The target was a tyrosine specific protein phosphatases domain-containing protein from Pseudomonadota.

Target sequence: MRTQSRRTAGDILYNFHWVVPGEAARAMQAWAGGVERFLKRRGIRAIINLRGRNDDLSWWKKETALAQRNGIAHLDAMLDSRKLPTREMLVRLVEAFDEAPRPFMLKCSGGQDRTSFAAALYLVHRGGWTAMDAARRQFARFPYLHFPKRHQRWLKPFLEFAAEDAKGAPLAAWVRDRYTPERAKVWLDAHGMAGSYKAIFSKPTRSPFQW

Starting sequence of the 64-residue minibinder: MTKLEKEIKETELAIAALKAIIDELEKIIKNEGADPALEKQYKQLTEYYNEQKKLLKKLKKKSQ

This is the structural model for those sequences.
């Protein structure tokens, strides 16, 4: 198994980190020249795009074309860093975790907020609730550069809600059978975090980020 | 290490990581010019950098 070596300029530029060496990685939106070489040198076989499908936007078209011509699977699993996810959004995310050829790369715009959330959930999906310490570390200011704004402050506490509400069920089963965004809202409000999210996701809106 | 000392250290590390990315972006912009996506990312990272510098100043005052 290849161990992670010293960080390159490319790793720094894209906020790239292994979540699980050789299996799962995290990064920001790939937009600079040389991104094909960057992905190939790291053996990336899939991109899980947390910005969601965006047929009309140049960044999505460029990313999917790049993936297609390089034999990299491209999977859309939208999240909104300011809104509590629907059951359907989390079901899709877990499906993407299972579908993606390894190693896969999770990404959003900056590789900081939605990517921290998805990486944390992947670790719990992969390793069960005993992986919670590793999952919490995915929200660190160093090295992942997670600097949550007011309405992004729900992202990390969501892990604590999930662990408590799941009552020992595996993440996939909990998401499918028990999770609702209303349950998350009730838990966050009861813990003094009513101001930590903007709303429950309910509108068919595209990602708020432009790339 | 105390809780405050750990917070200061983490903030210093975050500042250094932000600066490293900003420096790489500046090289690209200088050599190839900026497009709107690069410029937007550069502004966002600079904002975080400035916010963390302010936080570090506040944390160091608390340690006096």
């Amino acid at each position: 198994m290849r161990t992670q070596s010293r960080r390159t300029a490319g790793d720094i530029l894209y906020n790239f980190h292994w979540v699980v060496p050789g299996e799962a990685a995290r990064a920001m939106q790939a937009w600079a020249g040389g991104v094909e070489r960057f992905l190939k040198r790291r053996g990336i076989r899939a991109i899980i795009n947390l910005r969601g499908r965006n047929d009309d936007l140049s960044w999505w078209k460029k990313e999917t074309a790049l993936a297609q011509r390089n034999g990299i699977a491209h999977l859309d699993a939208m999240l909104d860093s300011r809104k509590l996810p629907t059951r359907e959004m989390l079901v899709r995310l877990v499906e993407a975790f299972d579908e993606a050829p390894r190693p896969f790369m999770l990404k959003c715009s900056g590789g900081q907020d939605r990517t921290s959330f998805a990486a944390a959930l992947y670790l719990v999906h992969r390793g069960g609730w005993t992986a919670m310490d590793a999952a919490r570390r995915q929200f660190a200011r160093f090295p992942y550069l997670h600097f949550p704004k007011r309405h992004q402050r729900w992202l990390k506490p969501f892990l604590e809600f999930a662990a408590e509400d799941a009552k020992g069920a595996p993440l996939a089963a909990w998401v499918r059978d028990r999770y609702t965004p209303e349950r998350a809202k009730v838990w966050l409000d009861a813990h003094g975090m009513a101001g930590s999210y903007k709303a429950i996701f309910s509108k068919p809106t595209r990602s708020p980020f432009q790339w | 290490m105390t809780k405050l000392e750990k917070e200061i250290k983490e903030t210093e590390l975050a500042i250094a990581a932000l600066k490293a990315i900003i420096d790489e972006l500046e090289k690209i912009i200088k050599n190839e010019g900026a497009d709107p996506a690069l410029e937007k990312q550069y502004k966002q990272l600079t904002e975080y950098y400035n916010e963390q510098k302010k936080l570090l100043k506040k944390l160091k005052k608390k340690s006096q």

All structures and outcomes described here were predicted by computation rather than measured, and real binding may differ.

The first design put glutamate in place of the binder's Leu38, methionine in place of Gln41 and lysine in place of Ser63, all in helix 2. If these mutations were made, the prediction ran, the binder would bind far worse. Leu38 had rested against the target's Trp31, and Gln41 against its Met28 and Trp211, while Ser63 had no lasting contact. The mutant could not be placed on the target with confidence, so its contacts were unknown and no single mutation could be blamed. The starting sequence remained the running best.

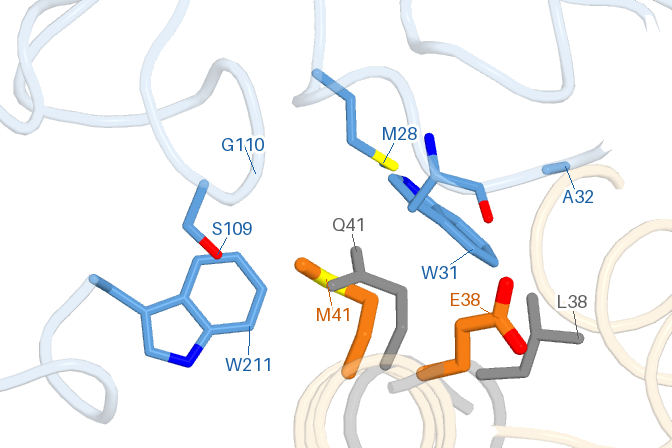
Methionine in place of Gln41 and glutamate in place of Leu38, with old side chains gray, new ones orange, and target residues including Met28, Trp31 and Trp211 blue. Only one of the repeated predictions is pictured each time, with dashes for its possible hydrogen bonds; a bond that most other predictions lack is treated as absent in the text.

The binder with glutamine in place of Tyr48, in helix 2, was a stronger predicted hit than the running best. Tyrosine had packed against the target's Phe147. Glutamine kept that contact and added a hydrogen bond to the target's Gln112, although the binder's Glu10 lost its salt bridge to the target's Arg141. An amide can both donate and accept hydrogen bonds, which plausibly suited this partly polar site. The mutation was carried forward.

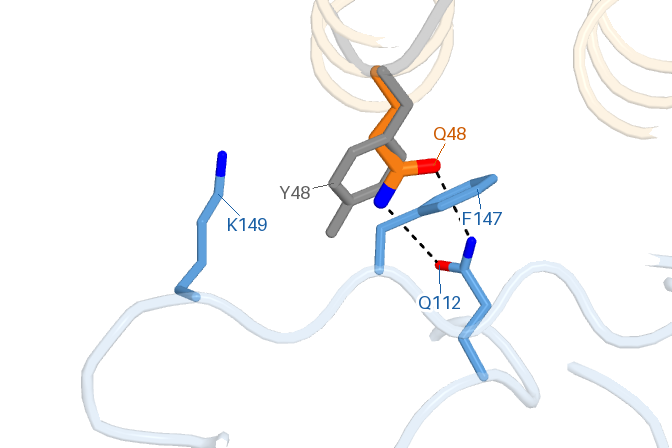
Glutamine in place of Tyr48, with the target's Gln112, Phe147 and Lys149.

The next design combined phenylalanine in place of Glu10, leucine in place of Ala37 and glutamate in place of Gln48. In the modelled complex, this was a strongly affinity-reducing change. Glu10, in helix 1, had lain against the target's Arg141 and hydrogen-bonded to its backbone, whereas phenylalanine hardly reached it. Leu37 made new contacts with the target's Gln29 and Trp31. Glu48 stayed on the target's Phe147 but exchanged the hydrogen bond to Gln112 for a salt bridge to Lys149. The lost hydrogen bonds may have outweighed the gains, and the design was set aside.

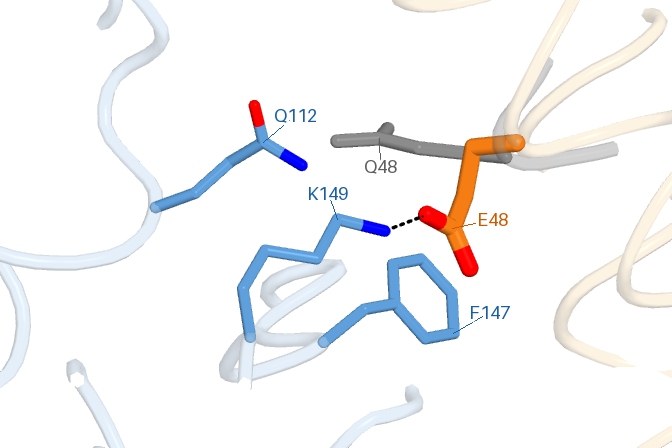
Glutamate in place of Gln48, with the target's Gln112, Phe147 and Lys149.

Applied together to the binder, glycine in place of Leu13, glutamate in place of Ala20 and proline in place of Leu38 were predicted to be neutral for binding. In helix 1, glycine gave up most of the contact with the target's Phe142, while Glu20 reached the target's Ile12. Pro38 packed against the target's Trp31, which leucine only grazed in the running best. Glycine and proline generally destabilize helices, so gains and costs may have cancelled. None was kept.

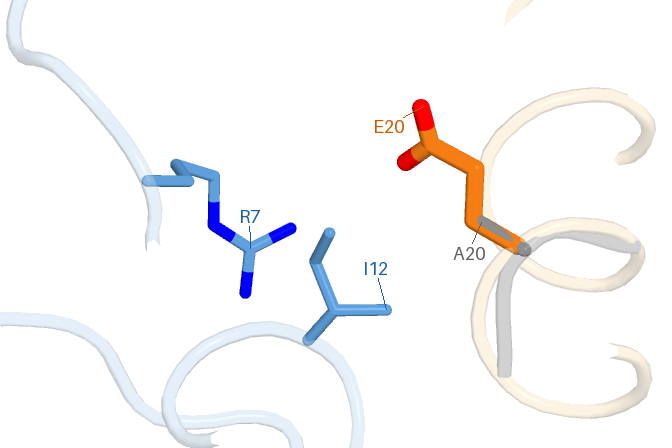
Glutamate in place of Ala20, with the target's Arg7 and Ile12.

If tyrosine stood in place of Leu55, in helix 2, the binder was expected to bind about equally well. The larger ring lay against the target's Arg141, which leucine had scarcely met. Aromatic rings often pair well with arginine, but this added contact brought no evident advantage, and leucine stayed.

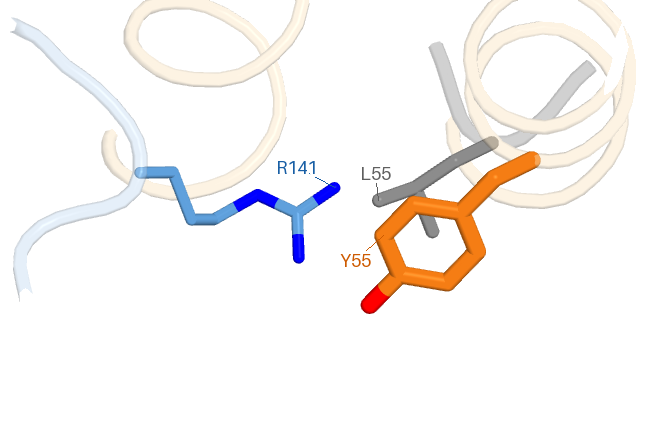
Tyrosine in place of Leu55, with the target's Arg141.

With phenylalanine in place of Leu45, the binder was computed to be a stronger hit than the running best. Leucine at this helix 2 position had made no consistent contact, whereas the ring reached the target's Met28, Gly110 and Gln112, probably filling space left empty before. Contacts shifted elsewhere too. The binder's Ile28 and Asp35 met the target's Trp31, and its Ile21 moved from the target's Ile12 to Met28, while its Ala14 and Ala17 left the target's Phe147 and Phe142, respectively. Phe45 joined Gln48 in the running best.

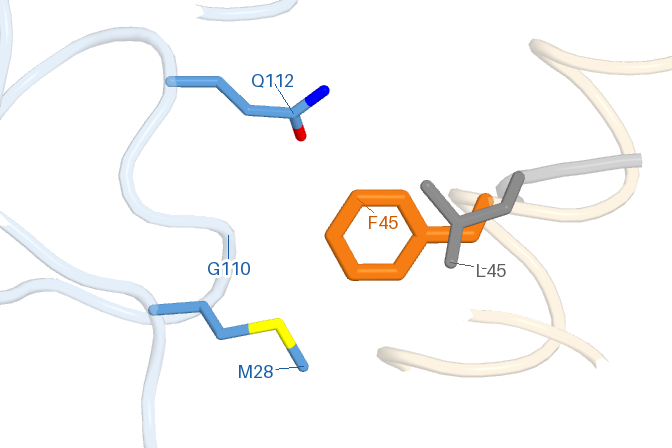
Phenylalanine in place of Leu45, with the target's Met28, Gly110 and Gln112.

For the binder in complex with the target, leucine in place of Ala20, methionine in place of Ile29 and isoleucine in place of Gln41 together reduced the predicted affinity. Leu20 packed against the target's Ile12, and position 29 had no stable contact before or after. Gln41 had been hydrogen-bonded to the target's Trp31 and to the backbone of its Gln29 and Ser109. Isoleucine touched Trp31 and Ser109, but its hydrocarbon side chain could form none of those bonds. That loss was a likely cause, though it was not tested alone, and the design was dropped.

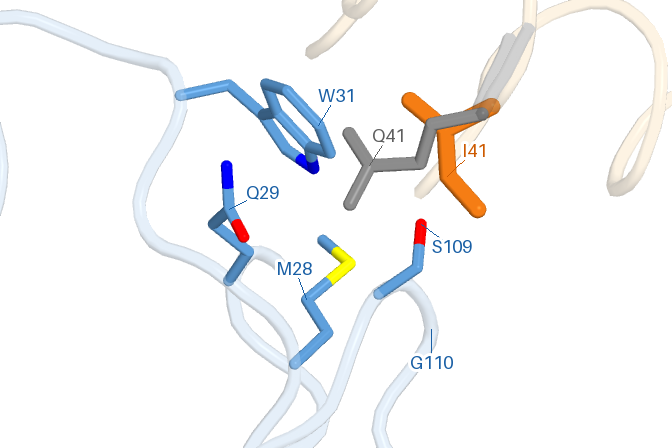
Isoleucine in place of Gln41, with target residues including Gln29, Trp31 and Ser109.

Applied to the running best, isoleucine in place of Leu38 was predicted to be detrimental to binding. Both side chains packed against the target's Trp31, so that contact alone did not explain the result. Among other shifts, the binder's Ile21 lost the target's Leu13 and Met28, and its Asp35 lost Trp31. Isoleucine branches closer to the backbone and may have altered how the helix sat. Leucine was retained.

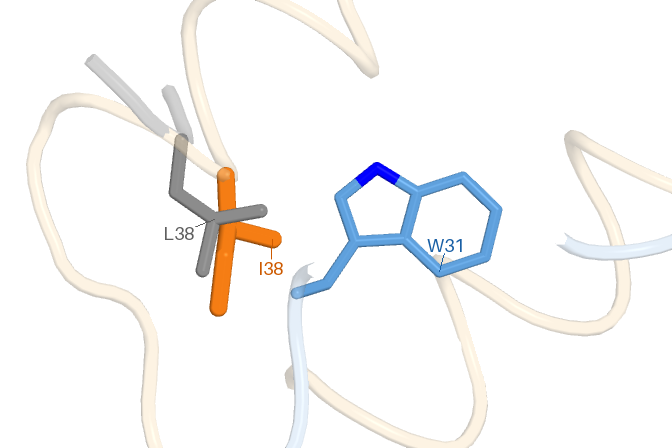
Isoleucine in place of Leu38, with the target's Trp31.

If glutamate was put in place of Ala37, the binder was predicted to bind about as well as before. Like alanine, glutamate lay against the target's Trp31 and Trp59, and it added a salt bridge to the target's Arg51. Helix 1 gained some contacts and lost others. The charge pair may only have repaid the cost of shedding water, and the running best was unchanged.

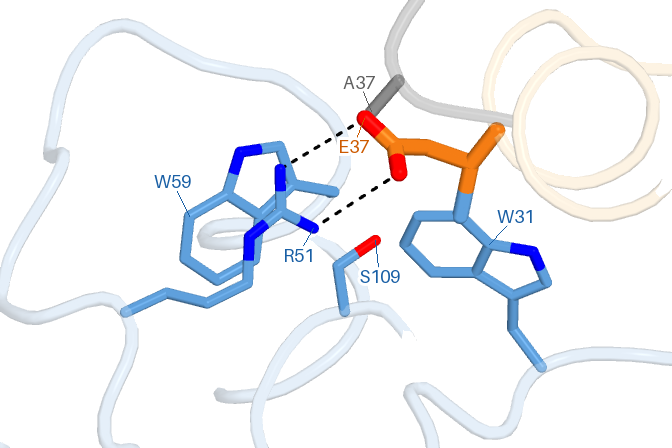
Glutamate in place of Ala37, with the target's Trp31, Arg51, Trp59 and Ser109.

The binder with phenylalanine in place of Ile28, late in helix 1, was modelled as a hit comparable to the running best. Isoleucine had touched the target's Trp31, whereas the ring settled against the target's Leu13 and Ala32. The binder's Glu7 and Glu10 gained salt bridges to the target's Arg141, but its Ala17, Ile21 and Asp35 lost packing contacts. This looked like an even trade, and the mutation was not kept.

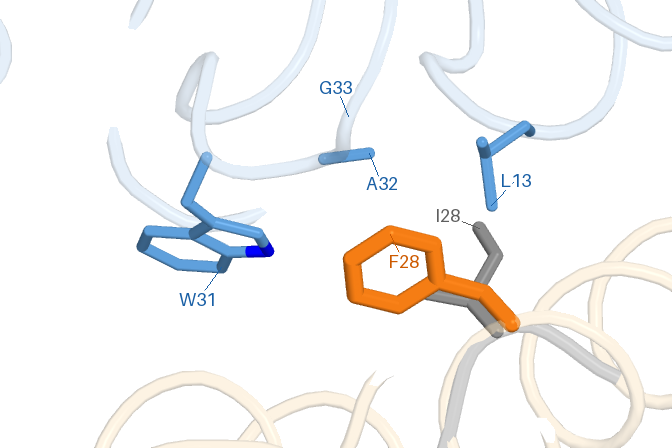
Phenylalanine in place of Ile28, with the old binder laid onto the new pose beside the target's Leu13, Trp31, Ala32 and Gly33.

In the computed complex, glutamate in place of Gln48, now on its own, was an affinity-reducing change. Glutamate preserved both the hydrogen bond to the target's Gln112 and the packing against its Phe147, so the local contacts offered no explanation. Farther away, the binder's Ile21 and Ile28 lost contacts while its Glu10 and Ala14 gained some. A charged group may have been costlier than a neutral amide to hold beside the aromatic ring. Gln48 stayed.

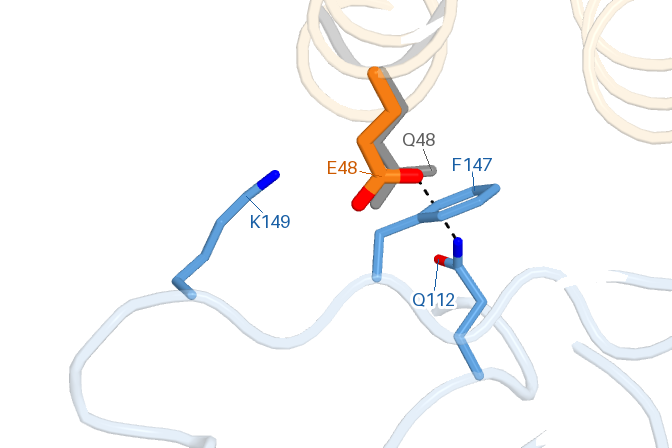
Glutamate in place of Gln48, beside the target's Gln112, Phe147 and Lys149.

Applied alone, glutamate in place of Leu38 was predicted to be detrimental to binding. It still touched the target's Trp31, but the binder's Ile28, Asp35 and Ala37 all lost contact with that ring. A carboxylate probably disturbed the largely nonpolar packing around the tryptophan. The mutation was discarded.

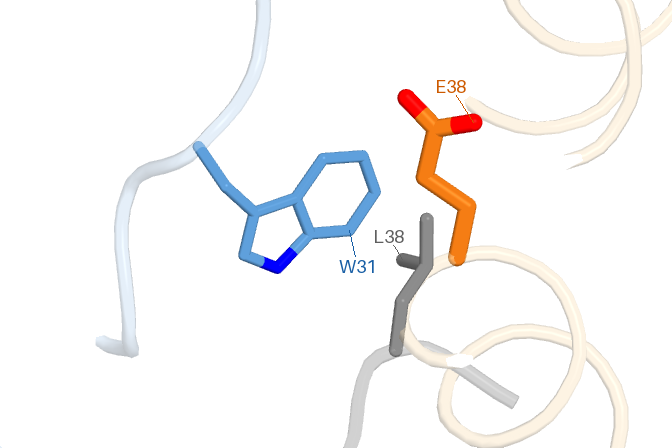
Glutamate in place of Leu38, with the target's Trp31.

If lysine stood in place of Ile21, in helix 1, the binder was expected to bind equally well. Isoleucine had packed against the target's Leu13 and Met28, while lysine instead hydrogen-bonded to the backbone of that leucine. The binder's Glu7 and Glu10 also gained salt bridges to the target's Arg141, as some packing was lost elsewhere. Hydrophobic bulk at position 21 thus appeared dispensable, but lysine was not adopted.

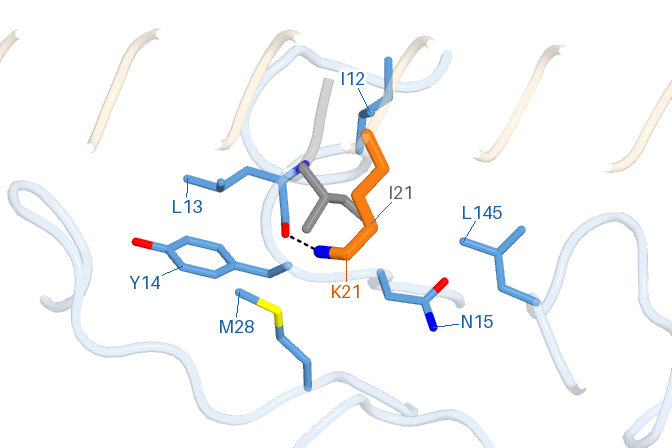
Lysine in place of Ile21, with target residues including Ile12, Leu13 and Met28.

A design with asparagine in place of Glu7, alanine in place of Ile21 and glutamate in place of Ala37 was a stronger predicted hit than the running best. Asn7, early in helix 1, hydrogen-bonded to the target's Arg141, which Glu7 had only brushed. Ala21 gave up the target's Leu13 and Met28 and just grazed its Ile12, while Glu37 again paired with the target's Arg51. The binder's Glu10 regained its salt bridge to Arg141, and its Ala14 packed against the target's Arg141 and Phe147, although a few other contacts were lost.

Since Glu37 alone had been neutral, the gain presumably required one or both helix 1 mutations, perhaps because a smaller residue at position 21 let the helix settle differently. All three were carried forward.

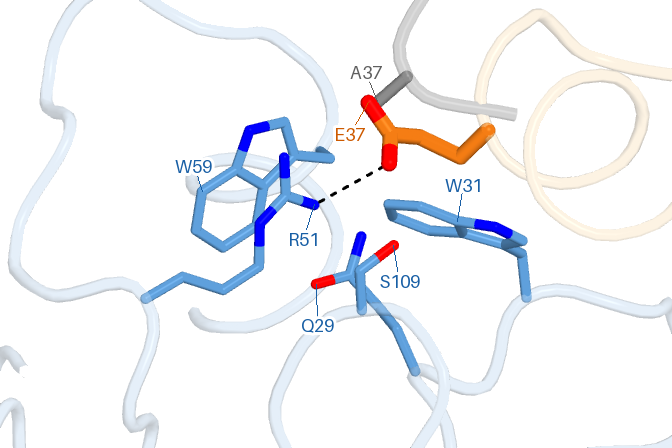
Glutamate in place of Ala37, with target residues including Trp31, Arg51 and Trp59.

For the modelled complex, alanine in place of the binder's Leu13 was an affinity-neutral change. Alanine still packed against the target's Phe142, suggesting that a methyl group sufficed there. The binder's Glu47 lost a salt bridge to the target's Lys149 without evident cost. The running best kept its leucine.

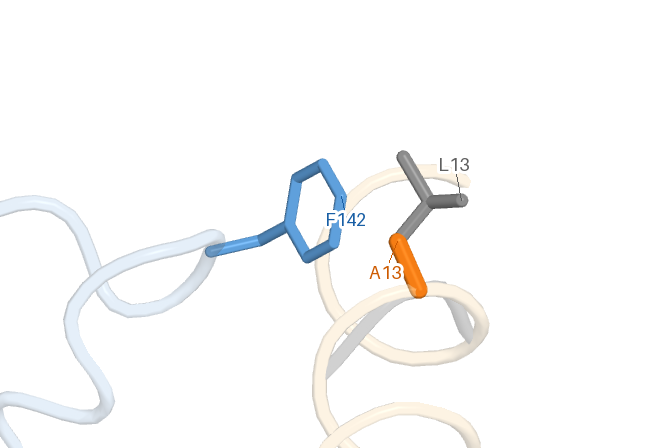
Alanine in place of the binder's Leu13, with the target's Phe142.

Applied to this binder, leucine in place of Ala17, in helix 1, was predicted to be neutral for binding. Leucine kept alanine's contact with the target's Phe142 and also reached its Ile12, Pro143 and Leu145, while the binder's Glu24 lost contact with Ile12. The extra bulk apparently fitted without adding a net benefit, and alanine was retained.

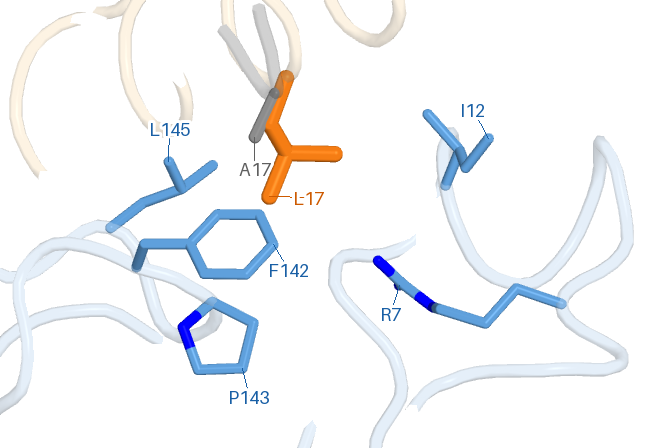
Leucine in place of Ala17, with target residues including Ile12, Phe142, Pro143 and Leu145.

The best design overall carried asparagine in place of Glu7, alanine in place of Ile21, glutamate in place of Ala37, phenylalanine in place of Leu45 and glutamine in place of Tyr48. It was predicted to bind far better than the starting binder, and its interface was modelled with confidence.

Its sequence: MTKLEKNIKETELAIAALKAAIDELEKIIKNEGADPELEKQYKQFTEQYNEQKKLLKKLKKKSQ

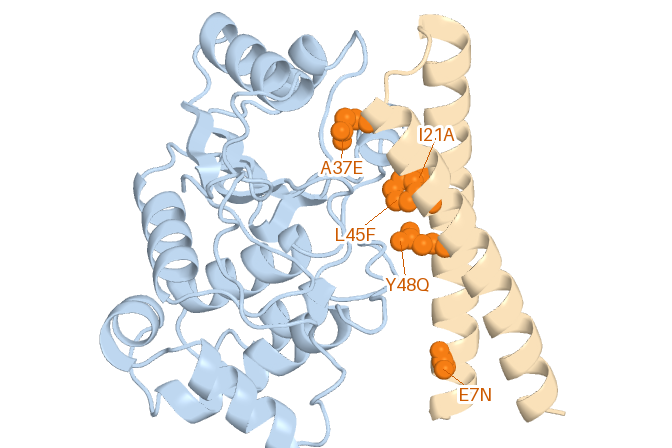
The whole final complex, with the target pale blue, the binder pale orange and the side chains that differ from the start as orange spheres.

The predictions favored a binder that combined nonpolar packing with well-placed hydrogen bonds to the target's loops. The binder's polar Asn7, Glu10, Thr11 and Gln52 surrounded the target's Arg141. Along helix 1, nonpolar residues at positions 13, 14, 17 and 18 covered the target's Phe142, Leu145 and Phe147, and those at 25 and 28 met the target's Leu13. Alanine and leucine served about equally at binder positions 13 and 17, and position 21 did not need to be large.

On helix 2, the clearest preferences were for phenylalanine at 45 and neutral glutamine at 48, both beside the target's Gln112 and each beneficial as a single mutation. The predictions also favored leucine at 38 against the target's Trp31 and, less certainly, a hydrogen-bonding glutamine at 41. Binder glutamates complemented the target's Arg51 from position 37 and its Lys149 from positions 47 and 51, although an added salt bridge did not by itself ensure a predicted gain. The mutations to avoid were glutamate at 48 and glutamate or isoleucine at 38, along with hydrophobic replacements for Glu10 or Gln41, for which the evidence came only from combined mutations.